The target was UDP-2,3-diacylglucosamine hydrolase from Legionellaceae: MIEAVFISDLHLHPDEKAVCERFEAFIAFAASHVRRVYLLGDFFHAWAGDDTMDSWSEAIAARLKSLAEAGVETCFLHGNRDFLLGEAFAARAHMRLLSEPCIITLAGQPLLLVHGDSLCTRDTRHQWFRALTRNPVFIRAFLCLPRALRHRLVNGVRRLSRQRVPGNYMDVVPEAVEALFKKTGQSVMVHGHIHRSGTTTHTVEGRECTRFVLSDWDDDPQLLCYDMSKGLYFIQLSAVQGVSNEY

The starting design was a 68-residue minibinder: MREPTEEDRELARRYGEKFARENPGFVILDTSVTPSRGEFGPFANIFAEKDGIQYAPIIPLEAVRRAL

Predicted complex (target, then binder):
Amino acid sequence: MIEAVFISDLHLHPDEKAVCERFEAFIAFAASHVRRVYLLGDFFHAWAGDDTMDSWSEAIAARLKSLAEAGVETCFLHGNRDFLLGEAFAARAHMRLLSEPCIITLAGQPLLLVHGDSLCTRDTRHQWFRALTRNPVFIRAFLCLPRALRHRLVNGVRRLSRQRVPGNYMDVVPEAVEALFKKTGQSVMVHGHIHRSGTTTHTVEGRECTRFVLSDWDDDPQLLCYDMSKGLYFIQLSAVQGVSNEY
Amino acid sequence: MREPTEEDRELARRYGEKFARENPGFVILDTSVTPSRGEFGPFANIFAEKDGIQYAPIIPLEAVRRAL
């Protein structure tokens, strides 16, 4: 039994059938082999408020609820695409919302969890967007808008985001990573957002710190797993699909 | 899998209060119980905050019982 699995940046959308099929394969695997699931943001492509749920998003909530019915606990930490996801969806999905940054402890192993966008401090446009959209007063005011207007605004933001020219300014900044390790006193961090999965080490005032980056779900995603025998390790979703069919 | 009892939830709440007493500056946001599943659990989950950082320790319920 794997004690925890960490995933992020699925960008689920009803038109993205391949990603939805990968999510179904993950659910089947997790229900049988995983104790806890941590969703570290950008689970949905976009979210305009819990009152905008339709038959598709209700089905997604039901799949997450099926993990709880199998004895799997699910926690969710907001990303930049789904920061409007609230307690009504969480209740339907039987999951708990976490604040960022969050420190969890798995079998005595502390882990620092963030989405990752706060570490991209050279992406100043994104940081201003983040400051606005993480403000509770703004969130409440936005959610008072008519649903059709909210959809239009969210779609507009997604369109503008797609038009941005990629560059090094969008990467995590080592100084920001080190500052967060220093502020929290932690040695191990897990985050998504930048879509370049893997492990990176940092030295913070003579202390070695390790950063695990979660993959996107555009192809064969890597799942970050934790158990006492191996610690933290990656496995590919394709490698577990045969196991998930064995009950 | 067994559903948590009210006694289990009360143990988790009492442990949260103990955690707050022993760790000044922490605010307890919530507690919950993870039911047993095979050889895993049951666990107490504590949700706490200090200086804008959330902490979510997970403690075996038997260890909670011994600590109280």
């Amino acid at each position: 039994m794997i004690e925890a699995v960490f995933i992020s940046d699925l960008h689920l959308h009803p038109d993205e059938k391949a990603v939805c099929e990968r999510f179904e394969a993950f659910i089947a695997f997790a229900a049988s082999h995983v104790r806890r699931v941590y969703l570290l943001g950008d689970f949905f492509h976009a979210w305009a408020g819990d009152d905008t749920m339709d038959s598709w998003s209700e089905a997604i909530a039901a799949r997450l609820k099926s993990l709880a019915e199998a004895g799997v606990e699910t926690c969710f930490l907001h990303g930049n695409r789904d920061f409007l996801l609230g307690e009504a969806f969480a209740a339907r999905a039987h999951m708990r919302l976490l604040s960022e940054p969050c420190i969890i402890t798995l079998a005595g192993q502390p882990l620092l969890l963030v989405h990752g966008d706060s570490l991209c401090t050279r992406d100043t446009r994104h940081q201003w967007f983040r400051a606005l959209t993480r403000n509770p007063v703004f969130i409440r005011a936005f959610l008072c808008l008519p649903r059709a207007l909210r959809h239009r605004l969210v779609n507009g933001v997604r369109r503008l985001s797609r038009q941005r020219v990629p560059g090094n300014y969008m990467d995590v900044v080592p100084e920001a990573v080190e500052a967060l390790f220093k502020k929290t006193g932690q040695s191990v961090m897990v985050h998504g957002h930048i879509h370049r999965s893997g492990t990176t080490t940092h030295t913070v005032e003579g202390r070695e710190c390790t950063r695990f980056v979660l993959s996107d779900w555009d192809d064969d995603p890597q799942l970050l797993c934790y158990d006492m025998s191996k610690g933290l390790y990656f496995i590919q979703l394709s490698a577990v699909q045969g196991v998930s069919n064995e009950y | 899998m067994r559903e948590p009892t009210e006694e289990d939830r009360e143990l988790a709440r009492r442990y949260g209060e103990k955690f707050a007493r022993e760790n000044p500056g922490f605010v307890i946001l919530d507690t919950s119980v993870t039911p047993s599943r095979g050889e895993f659990g049951p666990f107490a989950n504590i949700f706490a905050e200090k200086d804008g950082i959330q902490y979510a320790p997970i403690i075996p319920l038997e260890a909670v019982r011994r600590a109280l």

The site had two main parts. At one, the binder's third strand paired with target strand residue I103 and reached the preceding loop, L98 to P101. At the other, the binder's first strand and the loop after it met target R35, R36 and E73, along with exposed backbone nearby. Target R96 also formed a salt bridge with the binder. All structures here were computed, and every gain, loss or lack of change is an estimate rather than a measurement.

## Mutant 1: A56R

Binder A56, in the third strand, shared backbone hydrogen bonding with target I103. With arginine in its place, the mutant scored far below the starting design, which remained the current lead. No reliable bound structure emerged, so the cause can only be inferred: a long, charged side chain may not fit where the strands meet.

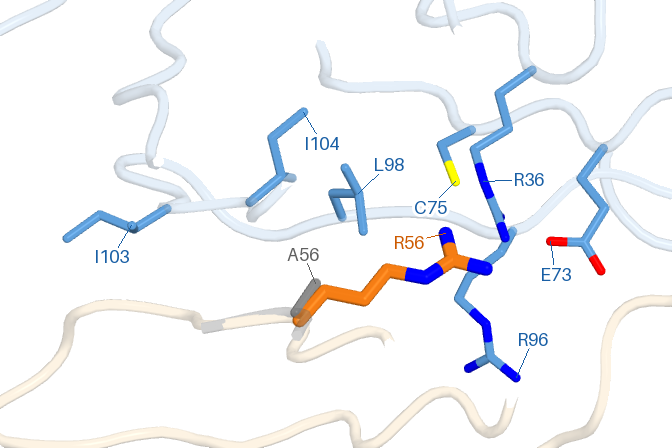
A56R overlaid on the starting pose near target L98, I103 and I104, with the old side chain gray, the new one orange and target residues blue. The close-ups each come from a single predicted structure, whose polar contacts are dashed; the description keeps to bonds found in a majority of the models.

## Mutant 2: I53E

On the same binder strand, I53 rested against target I103 and T184. Changing it to glutamate sharply reduced predicted binding. The binder could no longer be placed with confidence. Trading a hydrocarbon for a carboxylate probably removed useful hydrophobic contact and put a charge where it would be poorly solvated.

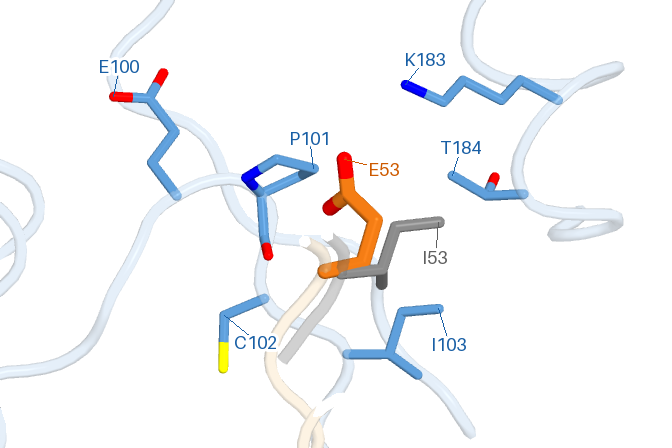
I53E overlaid on the starting pose near target P101, I103, K183 and T184.

## Mutant 3: D30W

Tryptophan replaced binder D30, the first-strand residue that formed the salt bridge with target R96. This mutant underperformed the current lead in silico. Its binding mode was uncertain, so loss of the charge pair and the bulk of the indole ring were both plausible causes.

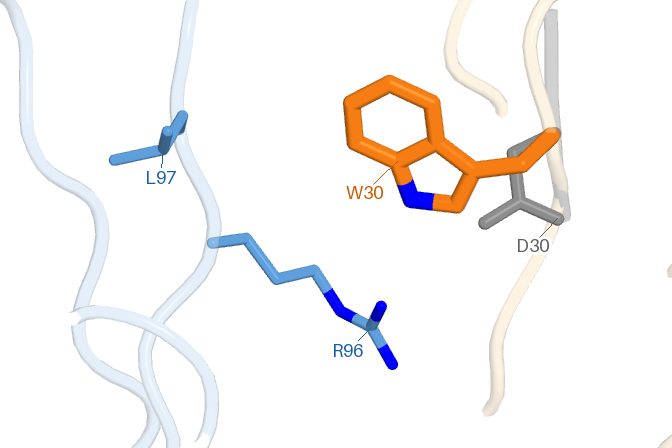
D30W beside target R96 and L97.

## Mutant 4: T34S

Binder T34, in the first strand, hydrogen-bonded to target R36 and E73 and also pressed against E73. The serine mutant scored far above the starting design and became the current lead.

S34 kept the hydrogen bonds but lost the packing contact. Serine is threonine without its methyl group, which suggests that the hydroxyl was the useful part and that the methyl crowded this polar spot. The contacts alone did not explain so large a gain.

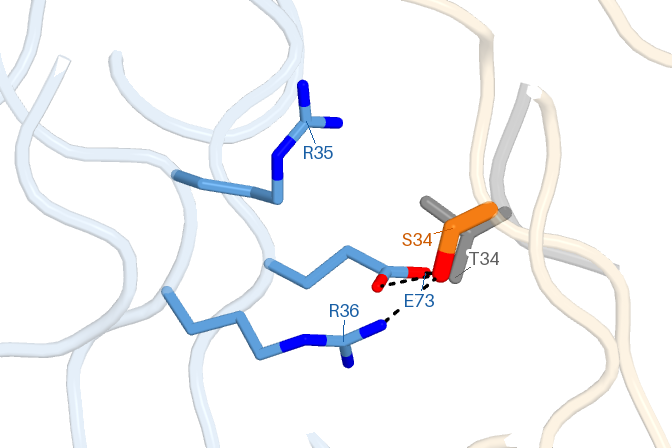
T34S with target R35, R36 and E73.

## Mutant 5: S34H

The new binder S34, bonded to target R36 and E73, was next changed to histidine. Predicted binding was greatly reduced. H34 lay against those residues and hydrogen-bonded instead to the backbone of target R35, G71 and E73, while binder N45 gained a bond to E73. The added contacts evidently did not compensate, perhaps because the ring was too large to take over the hydroxyl's role.

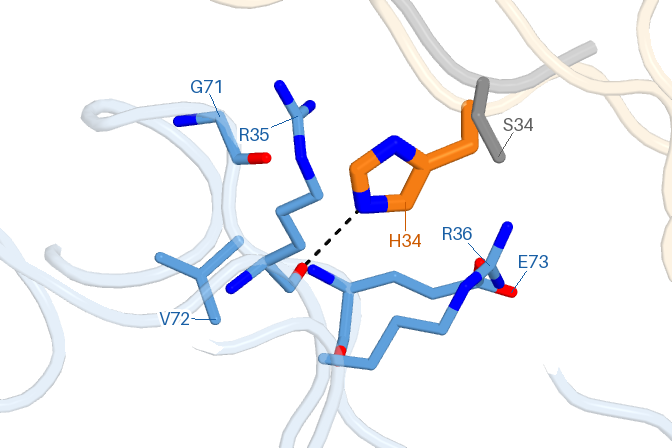
S34H among target R35, R36, G71 and E73.

## Mutant 6: D30Q

Binder D30, still paired with target R96, was mutated to glutamine. The result scored below the current lead. Q30 continued to reach R96, but through a neutral hydrogen bond in place of the salt bridge. Together with D30W, this suggested that the negative charge itself mattered opposite the arginine.

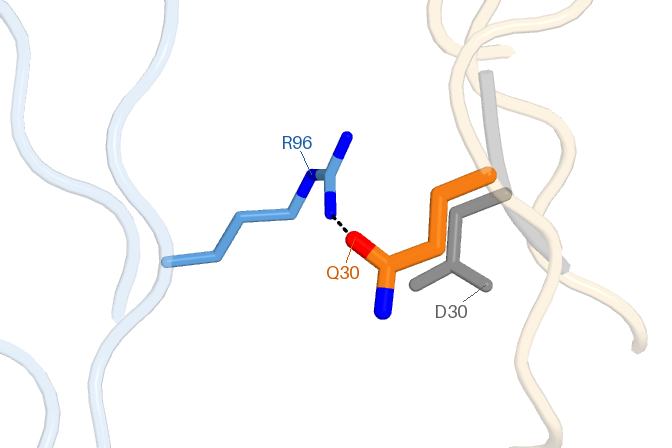
D30Q facing target R96.

## Mutant 7: A56W

Tryptophan was placed at binder A56, whose only contact was its backbone pairing with target I103. The mutant underperformed badly in silico and gave no dependable pose. As with arginine, size was the likely problem, since a large side chain could hold the strands apart even without a charge.

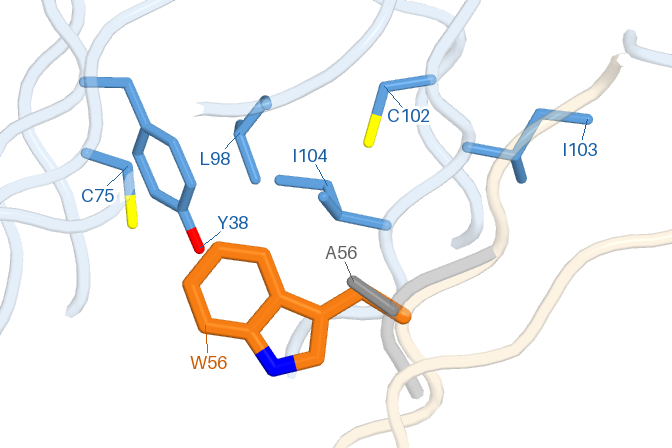
A56W near target Y38, C75, L98, I103 and I104.

## Mutant 8: A56G

Glycine removed the side chain of binder A56, opposite target I103, altogether. Predicted binding fell steeply, and the complex could not be modelled reliably. Glycine can make the same backbone hydrogen bonds as alanine, but its flexibility may have destabilized the strand, and it offers no side chain to bury.

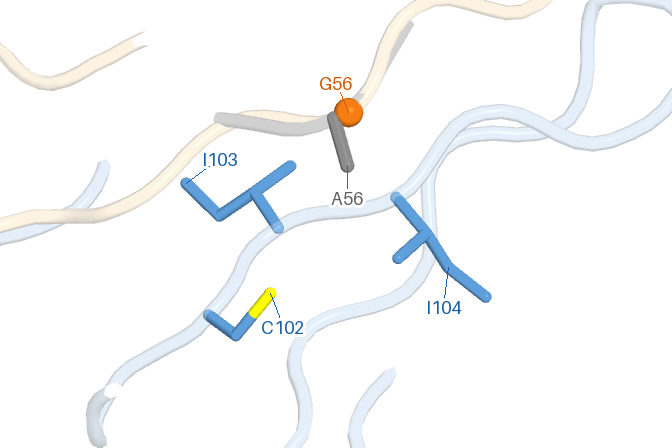
A56G alongside target C102, I103 and I104.

## Mutant 9: S34Q

Glutamine replaced binder S34, the hydrogen-bond partner of target R36 and E73. This mutant scored far below the current lead. Q34 bonded to target R36 and the backbone of R35 and leaned on both, but lost E73, which binder N45 picked up. Threonine, histidine and glutamine had all fared much worse than serine, consistent with a site suited to a very small polar residue.

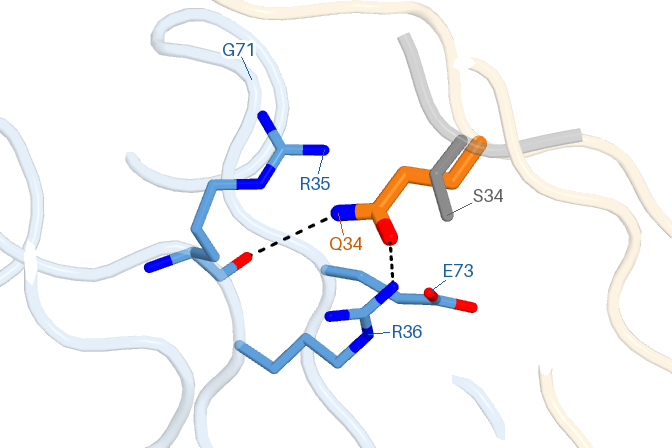
S34Q with target R35, R36, G71 and E73.

## Mutant 10: R37Y

Binder loop residue R37 hydrogen-bonded to the backbone of target V34, and met target R35 through packing and a bond from its own backbone. With tyrosine there, predicted binding was essentially unchanged, and R37 was retained. Y37 sat against target R35 and G71 and bonded to the backbone of A70 and G71, so one set of contacts apparently substituted for another.

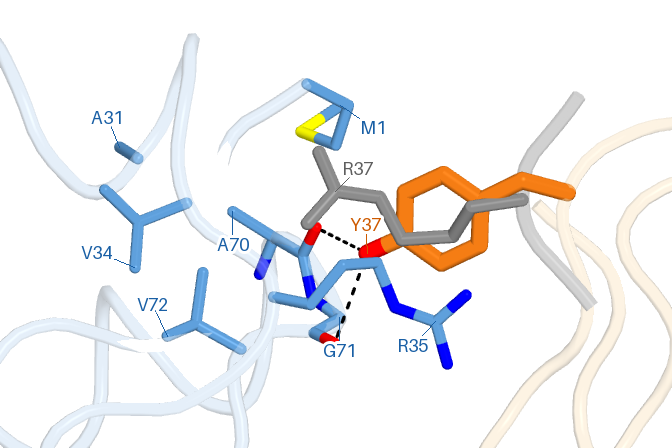
R37Y near target V34, R35, A70 and G71.

## Mutant 11: A56V

Binder A56, paired through its backbone with target I103, was changed to valine. The mutant strongly outperformed the current lead in silico, and T34S/A56V was carried forward.

V56 packed against target I104 and made backbone hydrogen bonds with T105 as well as I103. Binder I58 also gained backbone bonding to T105, lengthening the strand pairing. Valine is branched at its β-carbon and favors strand geometry, so it probably steadied the strand while filling a modest hydrophobic space. On that reading, glycine and alanine were too small, and arginine and tryptophan too large.

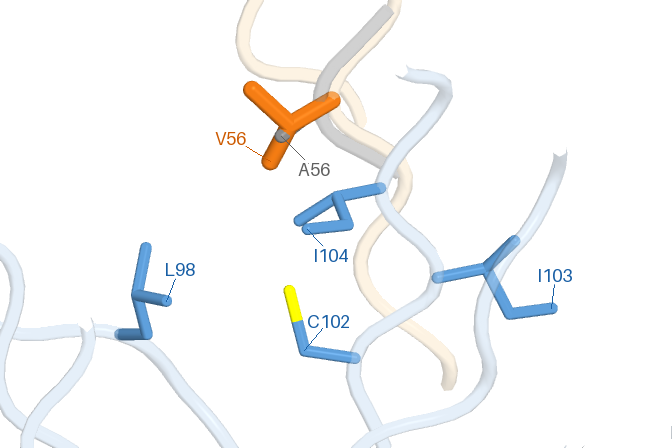
A56V beside target L98, C102, I103 and I104.

## Mutant 12: G52F

Binder G52, in the loop before the third strand, only grazed target E100 and P101. A phenylalanine there scored level with the current lead and was not kept. F52 made hardly any contact either, suggesting that the added ring found no target surface to cover.

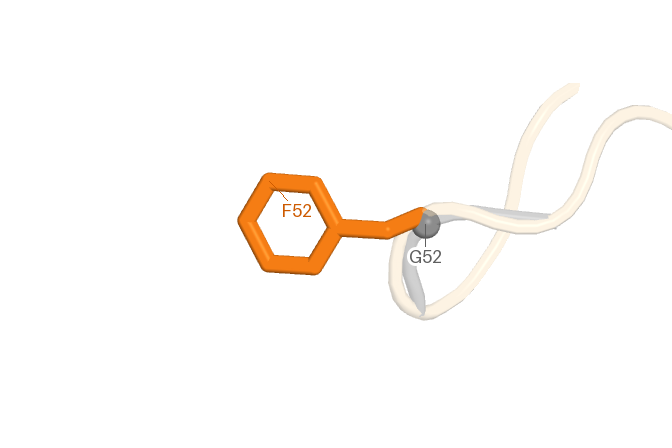
G52F, with no target residue near enough to be drawn.

## Mutant 13: F43Q

Binder F43, in the second strand, had only marginal contact with target R35 and R36. Replacing it with glutamine improved predicted binding, making T34S/F43Q/A56V the current lead.

Q43 hydrogen-bonded to both arginines and packed against R35, while binder R37 gained a bond to the backbone of target A30. An amide oxygen can accept hydrogen bonds from arginine, which likely suited this basic patch better than a loosely placed phenyl ring.

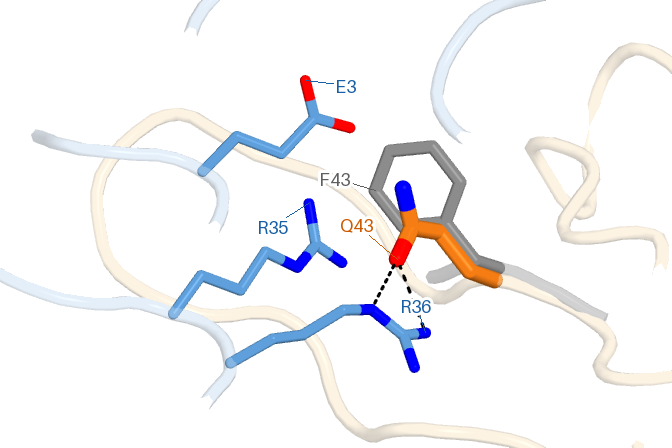
F43Q with target E3, R35 and R36.

## Mutant 14: M1R

The binder's own M1, which lay against target G71, was mutated to arginine. The change was neutral in silico, so methionine stayed. R1 made the same contact, implying that this terminal position cared little whether its long side chain was charged.

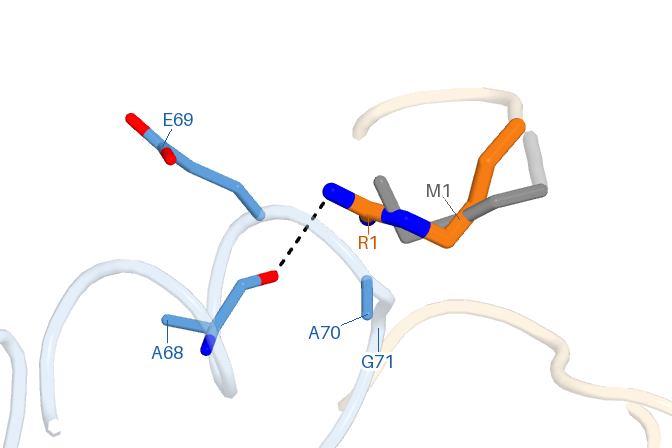
Binder M1R near target A68, E69, A70 and G71.

## Mutant 15: F40D

Aspartate replaced binder F40, a loop residue resting on target M1 and R35. The mutant scored about the same as the current lead and was set aside. D40 scarcely reached either residue and formed no salt bridge with R35.

Elsewhere, binder Q43 exchanged its hydrogen bond to target R35 for one to E3, binder P35 gained contact with target G71, and binder R37 lost its bond to target A30. These shifts may have roughly cancelled.

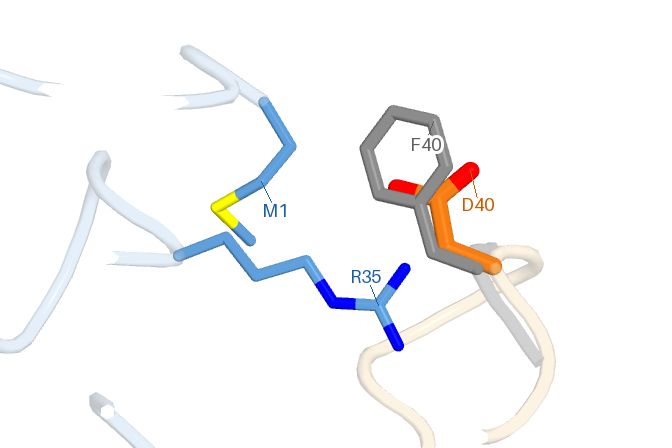
F40D beside target M1 and R35.

## Mutant 16: F40L

Binder F40, against target M1 and R35, was then changed to leucine. Predicted binding was effectively unchanged, and phenylalanine remained. L40 touched target M1, E3 and R35, and its backbone hydrogen-bonded to R35. Since aromatic, aliphatic and acidic residues performed alike, this side chain probably contributed little.

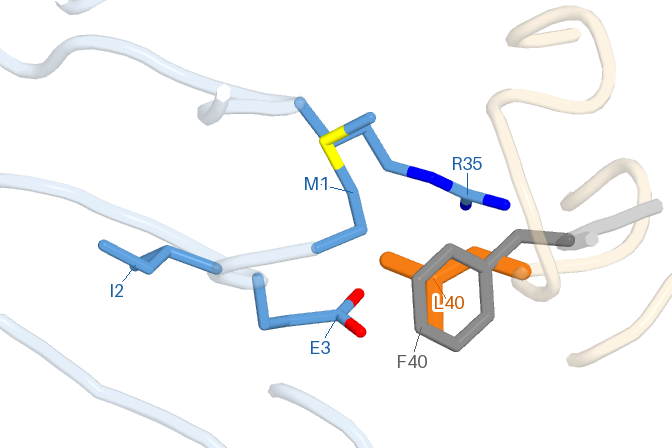
F40L with target M1, I2, E3 and R35.

## The final design

The best design was T34S/F43Q/A56V, which scored far above the start and had a confidently predicted interface: MREPTEEDRELARRYGEKFARENPGFVILDTSVSPSRGEFGPQANIFAEKDGIQYVPIIPLEAVRRAL

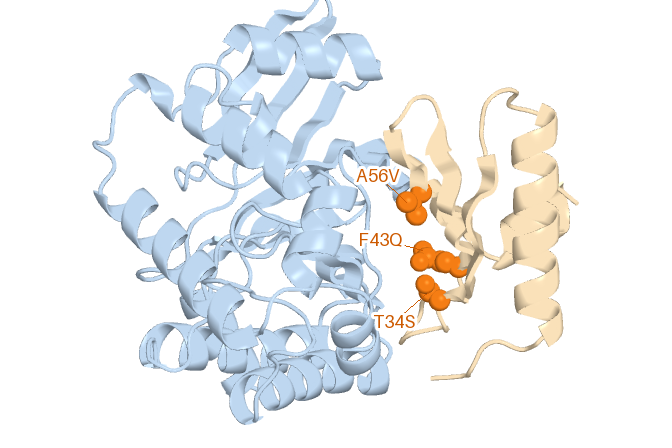
The final complex, with the target pale blue, the binder pale orange and the side chains changed by T34S/F43Q/A56V as orange spheres.

## What the predictions favored

The predictions favored a binder strand paired with the target backbone from P101 to T105, through binder Q54, V56 and I58. Position 56 did best with a compact, strand-forming hydrophobic residue against target I104: valine was far better than alanine, while glycine, arginine and tryptophan were far worse. At binder position 53, beside target I103, isoleucine was strongly preferred to glutamate.

The target's charged residues called for closely matched polar partners. On the binder, these were a small serine at 34 for target R36 and E73, a glutamine amide at 43 for target R35 and R36, and a negative aspartate at 30 for target R96. The substitutions tried at binder loop positions 1, 37, 40 and 52 made little difference.

The changes to avoid in the binder, by these estimates, were bulk or glycine at 56, an acid at 53, larger residues at 34 even when they added contacts, and loss of the charge at 30.